# Substitutions in a helical minibinder against an Ig-like domain

W112, a tryptophan in a loop of the target, sat beside F113 at one end of the binding site. From there the site ran across strands bearing the basic R102 and K117 and the aliphatic I121 and I123. The target was an Ig-like domain-containing protein from Percomorphaceae, and the binder had 70 residues.

Target sequence: PDTSCLMRFLLLFLSDHTFVGRTGEDVTLSCKYDITYYKALSVCWGRGQIPVSGCGNQLISTDGHKVKEETRVSSRYKLLGRLGDGDVSLTILNISETDAGRYACRVDIPGWFNDDKHHFILIVERGEKLLF

Starting binder: NKEIIKKIVKIKMKSQIDEARERQDESKYVEKKGTKKQKKKFKIIDKIADKKFKIIMKILIKILKELKNQ

Here is the predicted structure of the unmutated complex.
């Protein structure tokens, strides 16, 4: 393979599960599960280190049919995907530098220690004026 | 941009290490509290994750070295 293809592959590799947003923008961390196979499952989003069970610092969750509003810790956290399609992607509105860090999507698959966990990194760049 | 790529690589390396530590914590819990069936399942999952971790870290280290030598 030529050097251009290798460089493109490496850049795609680096962008995998790593999201870059600018302060003030909305960002979406993609997470999906096979709802056709599993049917509706509970899913939670957590921040930072994920514990043995649950999501730790939990941001929002769903029962697979609707958002569990009592679990939403900020109006800035939204699940805007079609839950019926297994799309449990997290949208964070109006991001700031304090939003940078590790996130996890945890799909509660029946059975002990059977959960499917997806990890993400959010990098936040400052606004463009003086820094660009 | 070389500087931005370098930053992303370092952050991804740290994230990979943190994920590996989380898997180690789960493995310890499963070893102490898991049934025979659960231990067997976790062994397979842990083996696959370890191979993936090693490959990802090798790639990240190589990218960082290439950027350093340019």
């Amino acid at each position: 393979p030529d050097t251009s293809c290798l460089m493109r592959f490496l850049l795609l590799f680096l962008s995998d599960h790593t999201f870059v947003g600018r302060t003030g923008e909305d960002v979406t961390l993609s997470c999906k599960y096979d709802i056709t196979y599993y049917k509706a499952l509970s899913v939670c989003w957590g921040r930072g280190q994920i514990p043995v069970s649950g999501c730790g610092n939990q941001l929002i969750s769903t029962d697979g049919h609707k958002v569990k509003e009592e679990t939403r810790v900020s109006s800035r956290y939204k699940l805007l995907g079609r839950l019926g399609d297994g799309d449990v992607s997290l949208t964070i509105l109006n991001i700031s530098e304090t939003d940078a860090g590790r996130y996890a999507c945890r799909v509660d698959i029946p059975g002990w220690f059977n959960d499917d966990k997806h990890h993400f990194i959010l990098i936040v760049e400052r606004g463009e004026k003086l820094l660009f | 941009n070389k500087e931005i790529i370098k930053k992303i690589v370092k952050i991804k390396m740290k994230s990979q290490i943190d994920e590996a530590r989380e898997r180690q914590d789960e493995s310890k819990y499963v070893e102490k509290k898991g049934t025979k069936k659960q231990k067997k399942k976790f062994k397979i999952i842990d083996k696959i994750a370890d191979k993936k971790f090693k490959i990802i870290m090798k790639i990240l280290i190589k990218i960082l070295k290439e950027l350093k030598n340019q």

All structures, and all judgments of whether binding rose, fell or held, were computed rather than measured.

## I8L, D18W and E26F

Predicted binding by the I8L/D18W/E26F variant trailed that of the starting design. In the binder's first helix, I8 had rested on target I123, D18 had grazed target R102, and E26 had contacted target V52 and F113 while forming a salt bridge with K117. Phenylalanine could not keep that bridge, but the variant had no reliable pose to reveal the cause.

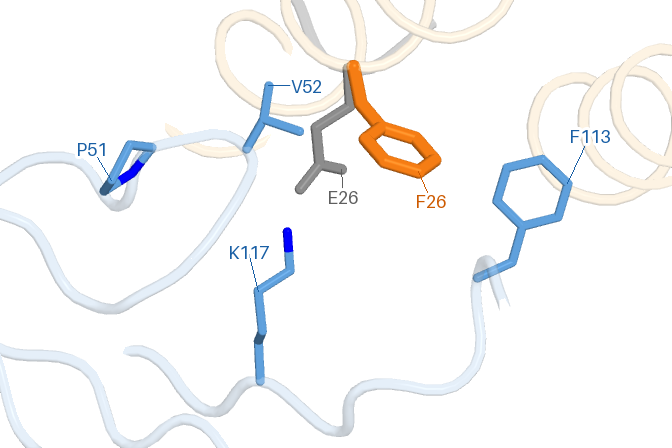
E26F, with the old side chain in gray, the new one in orange, and target P51, V52, F113 and K117 in blue. Only one of the repeated predictions is pictured each time, with dashes for its possible hydrogen bonds; the text goes by what most predictions agree on, which may be fewer bonds.

## E26I, Q38G and K41E

Adding E26I, Q38G and K41E was expected to make binding much weaker. In the binder's second helix, Q38 had lain against target W112, and K41 had hydrogen-bonded to target N114. The variant could not be placed confidently, perhaps because these contacts and the E26 salt bridge were disturbed together.

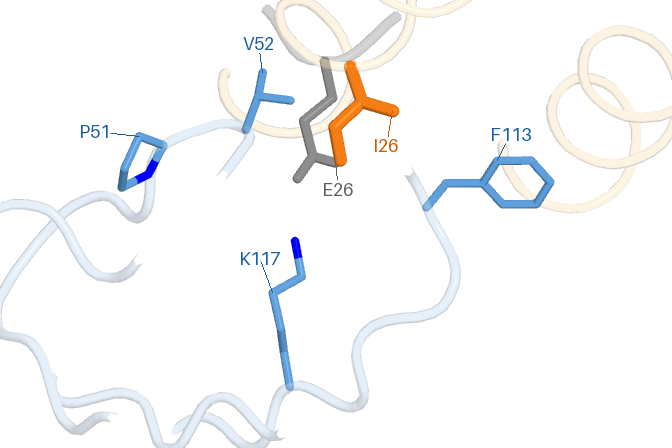
E26I near target V52, F113 and K117.

## I11V and E22Y

Given I11V and E22Y, the binder was predicted to bind worse. The shorter V11 kept target I121 but lost I123. Binder E22 had formed a salt bridge with target R102 and a hydrogen bond to the I50 backbone; tyrosine lacked the bridge and bonded to the target's V52 backbone instead. Binder E26 also lost its bridge, so poorer charge pairing may have contributed.

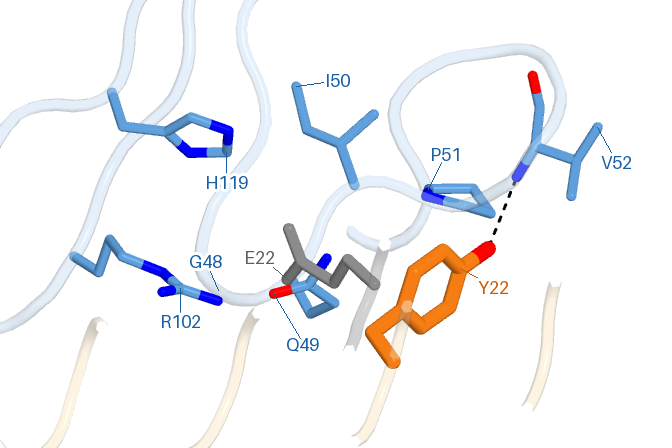
E22Y among target Q49, I50, P51, V52 and R102.

## E26H, Y29L and Q38V

Together, E26H, Y29L and Q38V greatly destabilized the modelled complex. Binder Y29, in the first helix, had touched target V52, W112 and F113. All three substitutions altered residues facing the target's aromatic loop, a plausible reason why no dependable pose emerged.

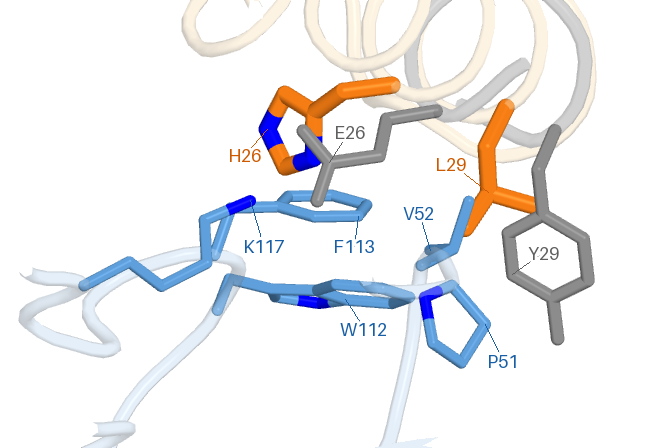
Y29L and E26H beside target V52, W112, F113 and K117.

## K7R

For K7R, computed affinity was similar to that of the starting design. Lysine at this first-helix position had no steady partner, whereas arginine formed a salt bridge with target E125. Lost contacts elsewhere, with target V52, F113 and N114, may have offset the gain, and the substitution was not kept.

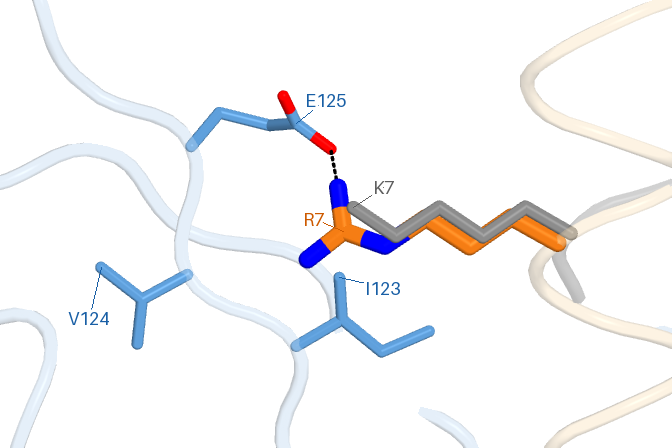
K7R near target I123, V124 and E125.

## D18S, E26M and K41V

Predicted binding with D18S, E26M and K41V fell below that of the starting design. The binder gave up the charged side chains that had met target R102, K117 and N114. Without a trustworthy pose, their contributions could not be separated.

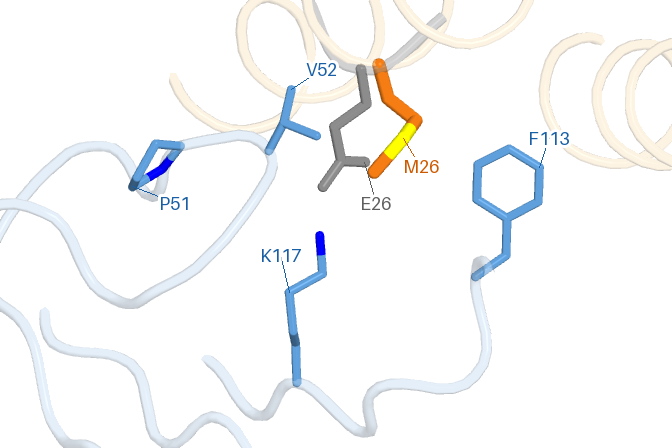
E26M near target V52, F113 and K117.

## K33R and K41P

Adding K33R and K41P made no appreciable difference to expected binding, and neither was kept. Binder residue 33 only brushed target W112 in either form. Proline abolished the hydrogen bond to target N114, suggesting that this bond was dispensable.

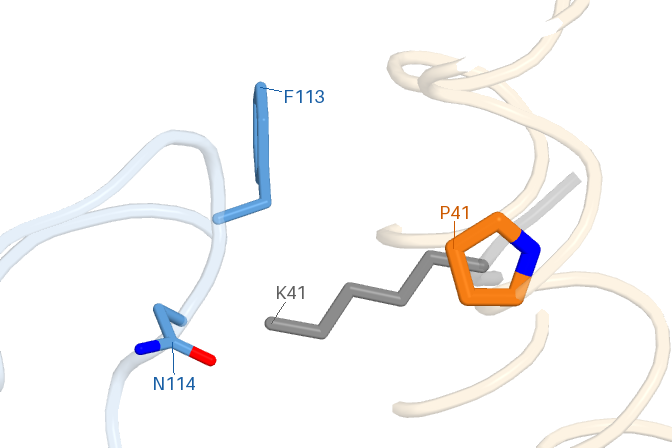
K41P beside target F113 and N114.

## I8T and E22N

With I8T and E22N, the binder was predicted to bind far worse. Threonine put a polar group where isoleucine had met target I123, and asparagine removed the charge paired with target R102. Either could have mattered, and the variant's position on the target was uncertain.

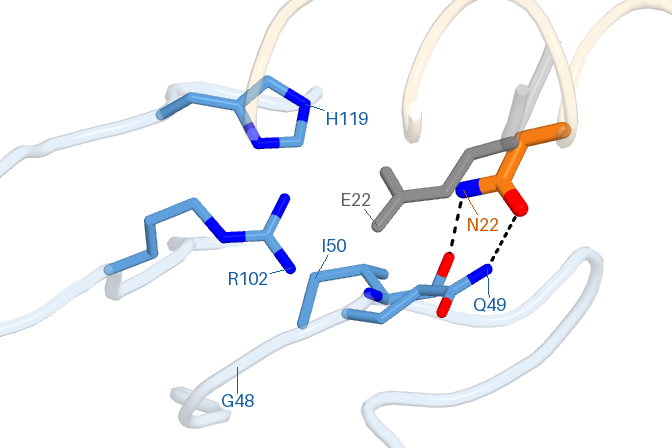
E22N among target Q49, I50, R102 and H119.

## I11K and E19I

I11K and E19I destabilized the modelled complex. In the binder's first helix, I11 had covered target I121 and I123, and E19 had leaned on target H119. Lysine probably suited the isoleucine patch poorly, although no reliable pose was available to show this.

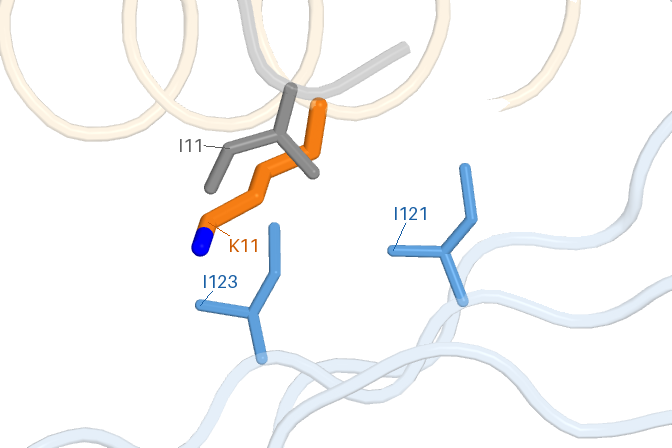
I11K beside target I121 and I123.

## V30L and I63R

Computed affinity was higher with V30L and I63R, and this variant replaced the start as the best design so far. In the first helix, V30 had touched only target F113, while the longer leucine also reached W112. In the second, I63 had contacted target L10 and L14, but arginine found no steady partner.

The binder also shifted: its K7 paired with target E97, and its D18 and R21 met target Q49, while some contacts with target L14, D16 and I121 disappeared. Better coverage of the aromatic loop or the new seating may have helped, but neither substitution was tested alone.

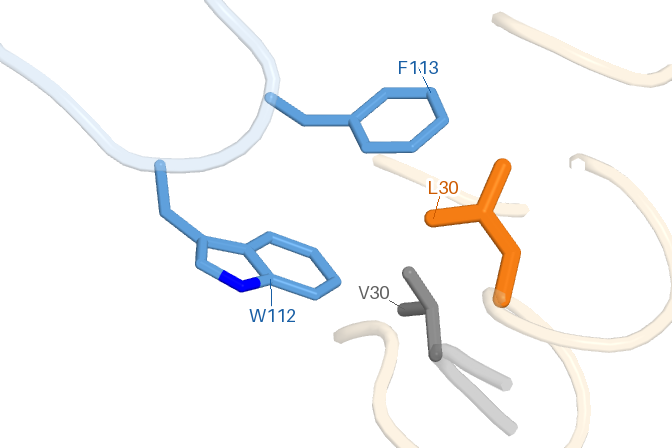
V30L beside target W112 and F113.

## E22L and E26A

Predicted binding by the E22L/E26A variant fell far behind that of the best design so far. Nonpolar side chains replaced the glutamates paired with target R102 and K117, and no convincing pose remained. This suggested that the basic patch needed an acidic partner.

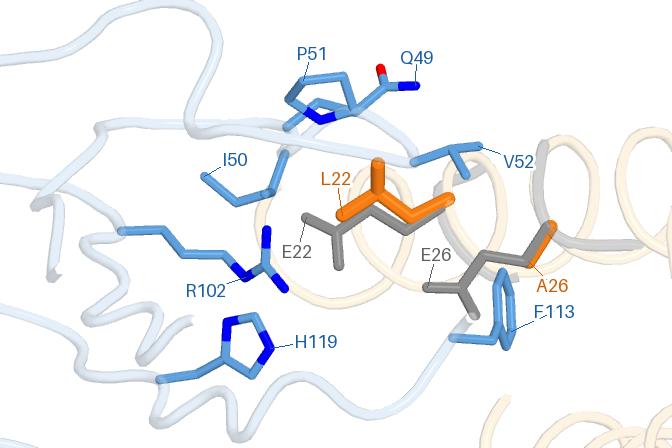
E22L and E26A, overlaid on the earlier design's pose, with target Q49, I50, R102 and F113.

## E22D, E26Y and Q38W

Adding E22D, E26Y and Q38W was expected to weaken binding sharply. Aspartate kept the charge but may have been too short to engage both target R102 and the I50 backbone. The new aromatic rings might also have crowded target F113 and W112. The pose was too uncertain to tell.

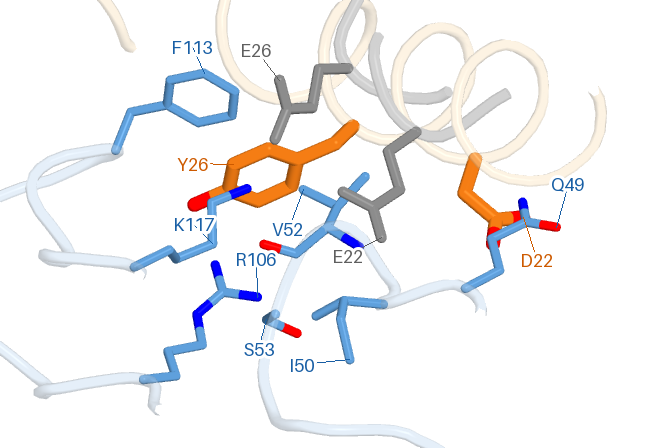
E22D and E26Y, overlaid on the earlier design's pose, with target Q49, I50, F113 and K117.

## I4F

Given I4F, the binder was predicted to bind better, and the substitution was carried forward. Near the start of the first helix, isoleucine had made no lasting contact, whereas phenylalanine lay against target I123 and E125. The larger ring apparently extended the interface along that strand, outweighing a lost contact between binder E22 and target Q49.

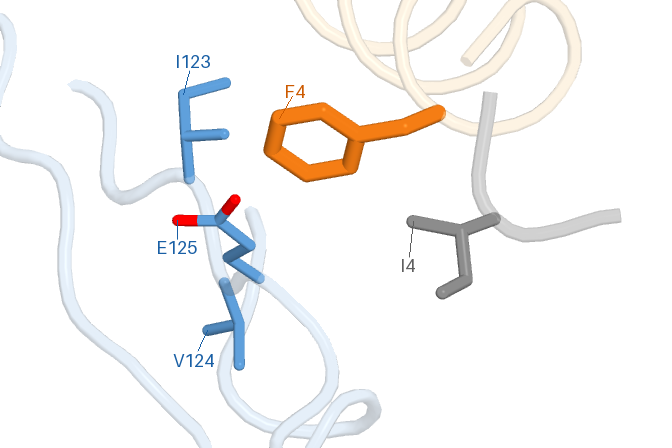
I4F beside target I123, V124 and E125.

## I8F and Q38N

I8F and Q38N made the modelled complex less stable than that of the best design so far. Binder F8 still contacted target I123, but the shorter N38 scarcely reached target W112. Binder K12 lost its hydrogen bond to target T18, while binder F4 gained target V20. Extra bulk at position 8 or poorer reach at 38 could have been responsible.

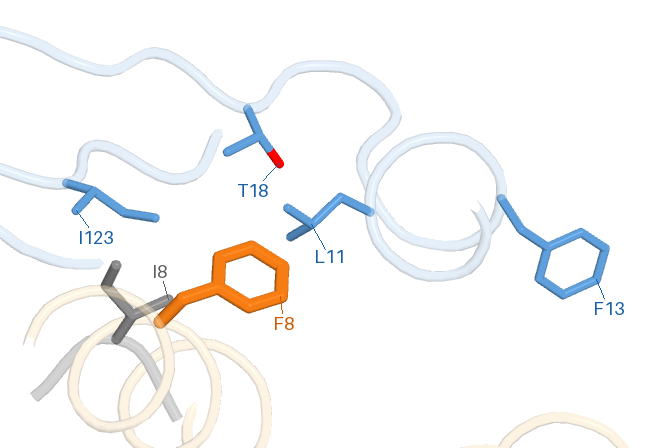
I8F among target L11, F13, T18 and I123.

## K7R revisited

With K7R, computed affinity resembled that of the best design so far, and lysine was retained. Binder K7 now had a salt bridge with target E97, whereas arginine only skimmed target E97, V124 and R126. That bridge therefore seemed to contribute little.

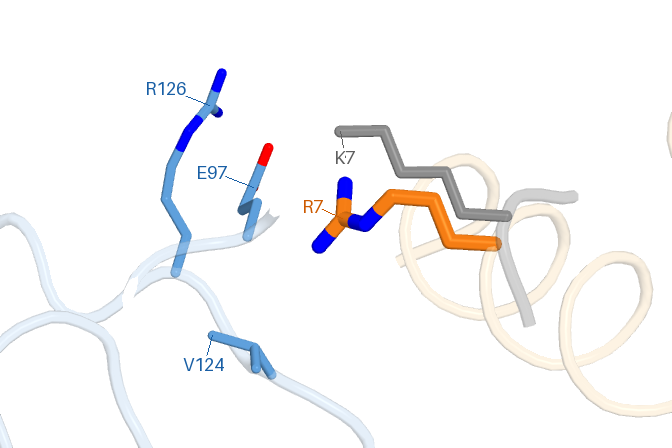
K7R near target E97, V124 and R126.

## I8V, E26M and Y29A

Predicted binding by the I8V/E26M/Y29A variant surpassed that of the best design so far, and all three substitutions were kept. V8 maintained contact with target I123. M26 stayed against target F113 without the K117 salt bridge, and A29 kept target V52 and F113 but gave up tyrosine's packing and hydrogen bond with W112.

Binder K33 gained contact with target F113. Binder L30 and Q38 stopped packing against target W112, and Q38 instead hydrogen-bonded to its backbone. The small alanine may have let the binder settle differently around the loop. E26M had earlier appeared in a poorer variant, so it could not be credited alone.

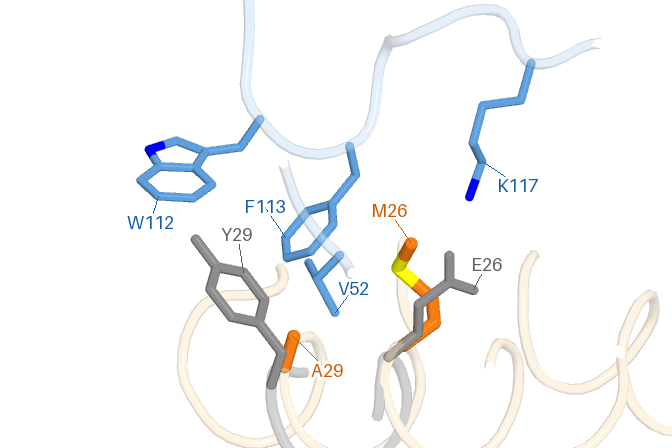
Y29A and E26M beside target V52, W112, F113 and K117.

## The final design and the target's preferences

The best design overall carried I4F, I8V, E26M, Y29A, V30L and I63R. It was predicted to bind far better than the start, with a confidently modelled interface.

Final binder: NKEFIKKVVKIKMKSQIDEARERQDMSKALEKKGTKKQKKKFKIIDKIADKKFKIIMKILIKRLKELKNQ

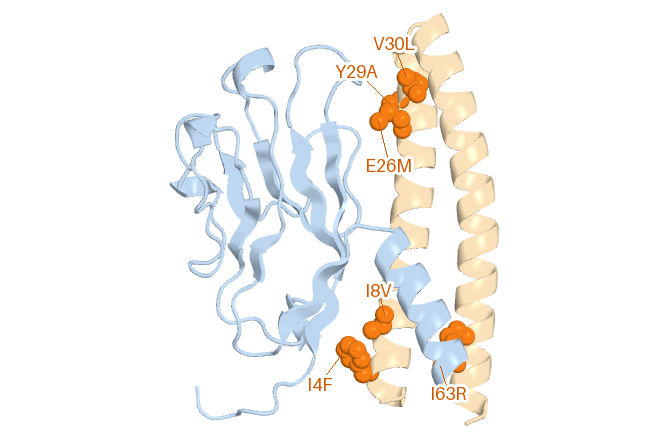
The final complex, with the target in pale blue, the binder in pale orange and side chains that differ from the start as orange spheres.

The predictions favored an interface carried mainly by the binder's first helix. At one end, they favored hydrophobic cover for target I123: phenylalanine at binder position 4, the only gain isolated to one substitution, and aliphatic residues at 8 and 11. Nearby, binder K12 hydrogen-bonded to target T18.

In the middle, they favored glutamate at 22, engaging target R102 and the I50 backbone. Every variant that replaced it fared worse, although each carried other substitutions.

At the target's W112–F113 loop, the favored combination was nonpolar M26, small A29 and L30 around F113, supported by binder K33 and Q38. The salt bridge from position 26 was dispensable in that setting, though every other variant altering this position lost ground.

With the caution that these changes came in groups, the predictions argued against neutralizing or shortening E22, placing polar or aromatic residues at 8, putting a charge at 11, and replacing Q38.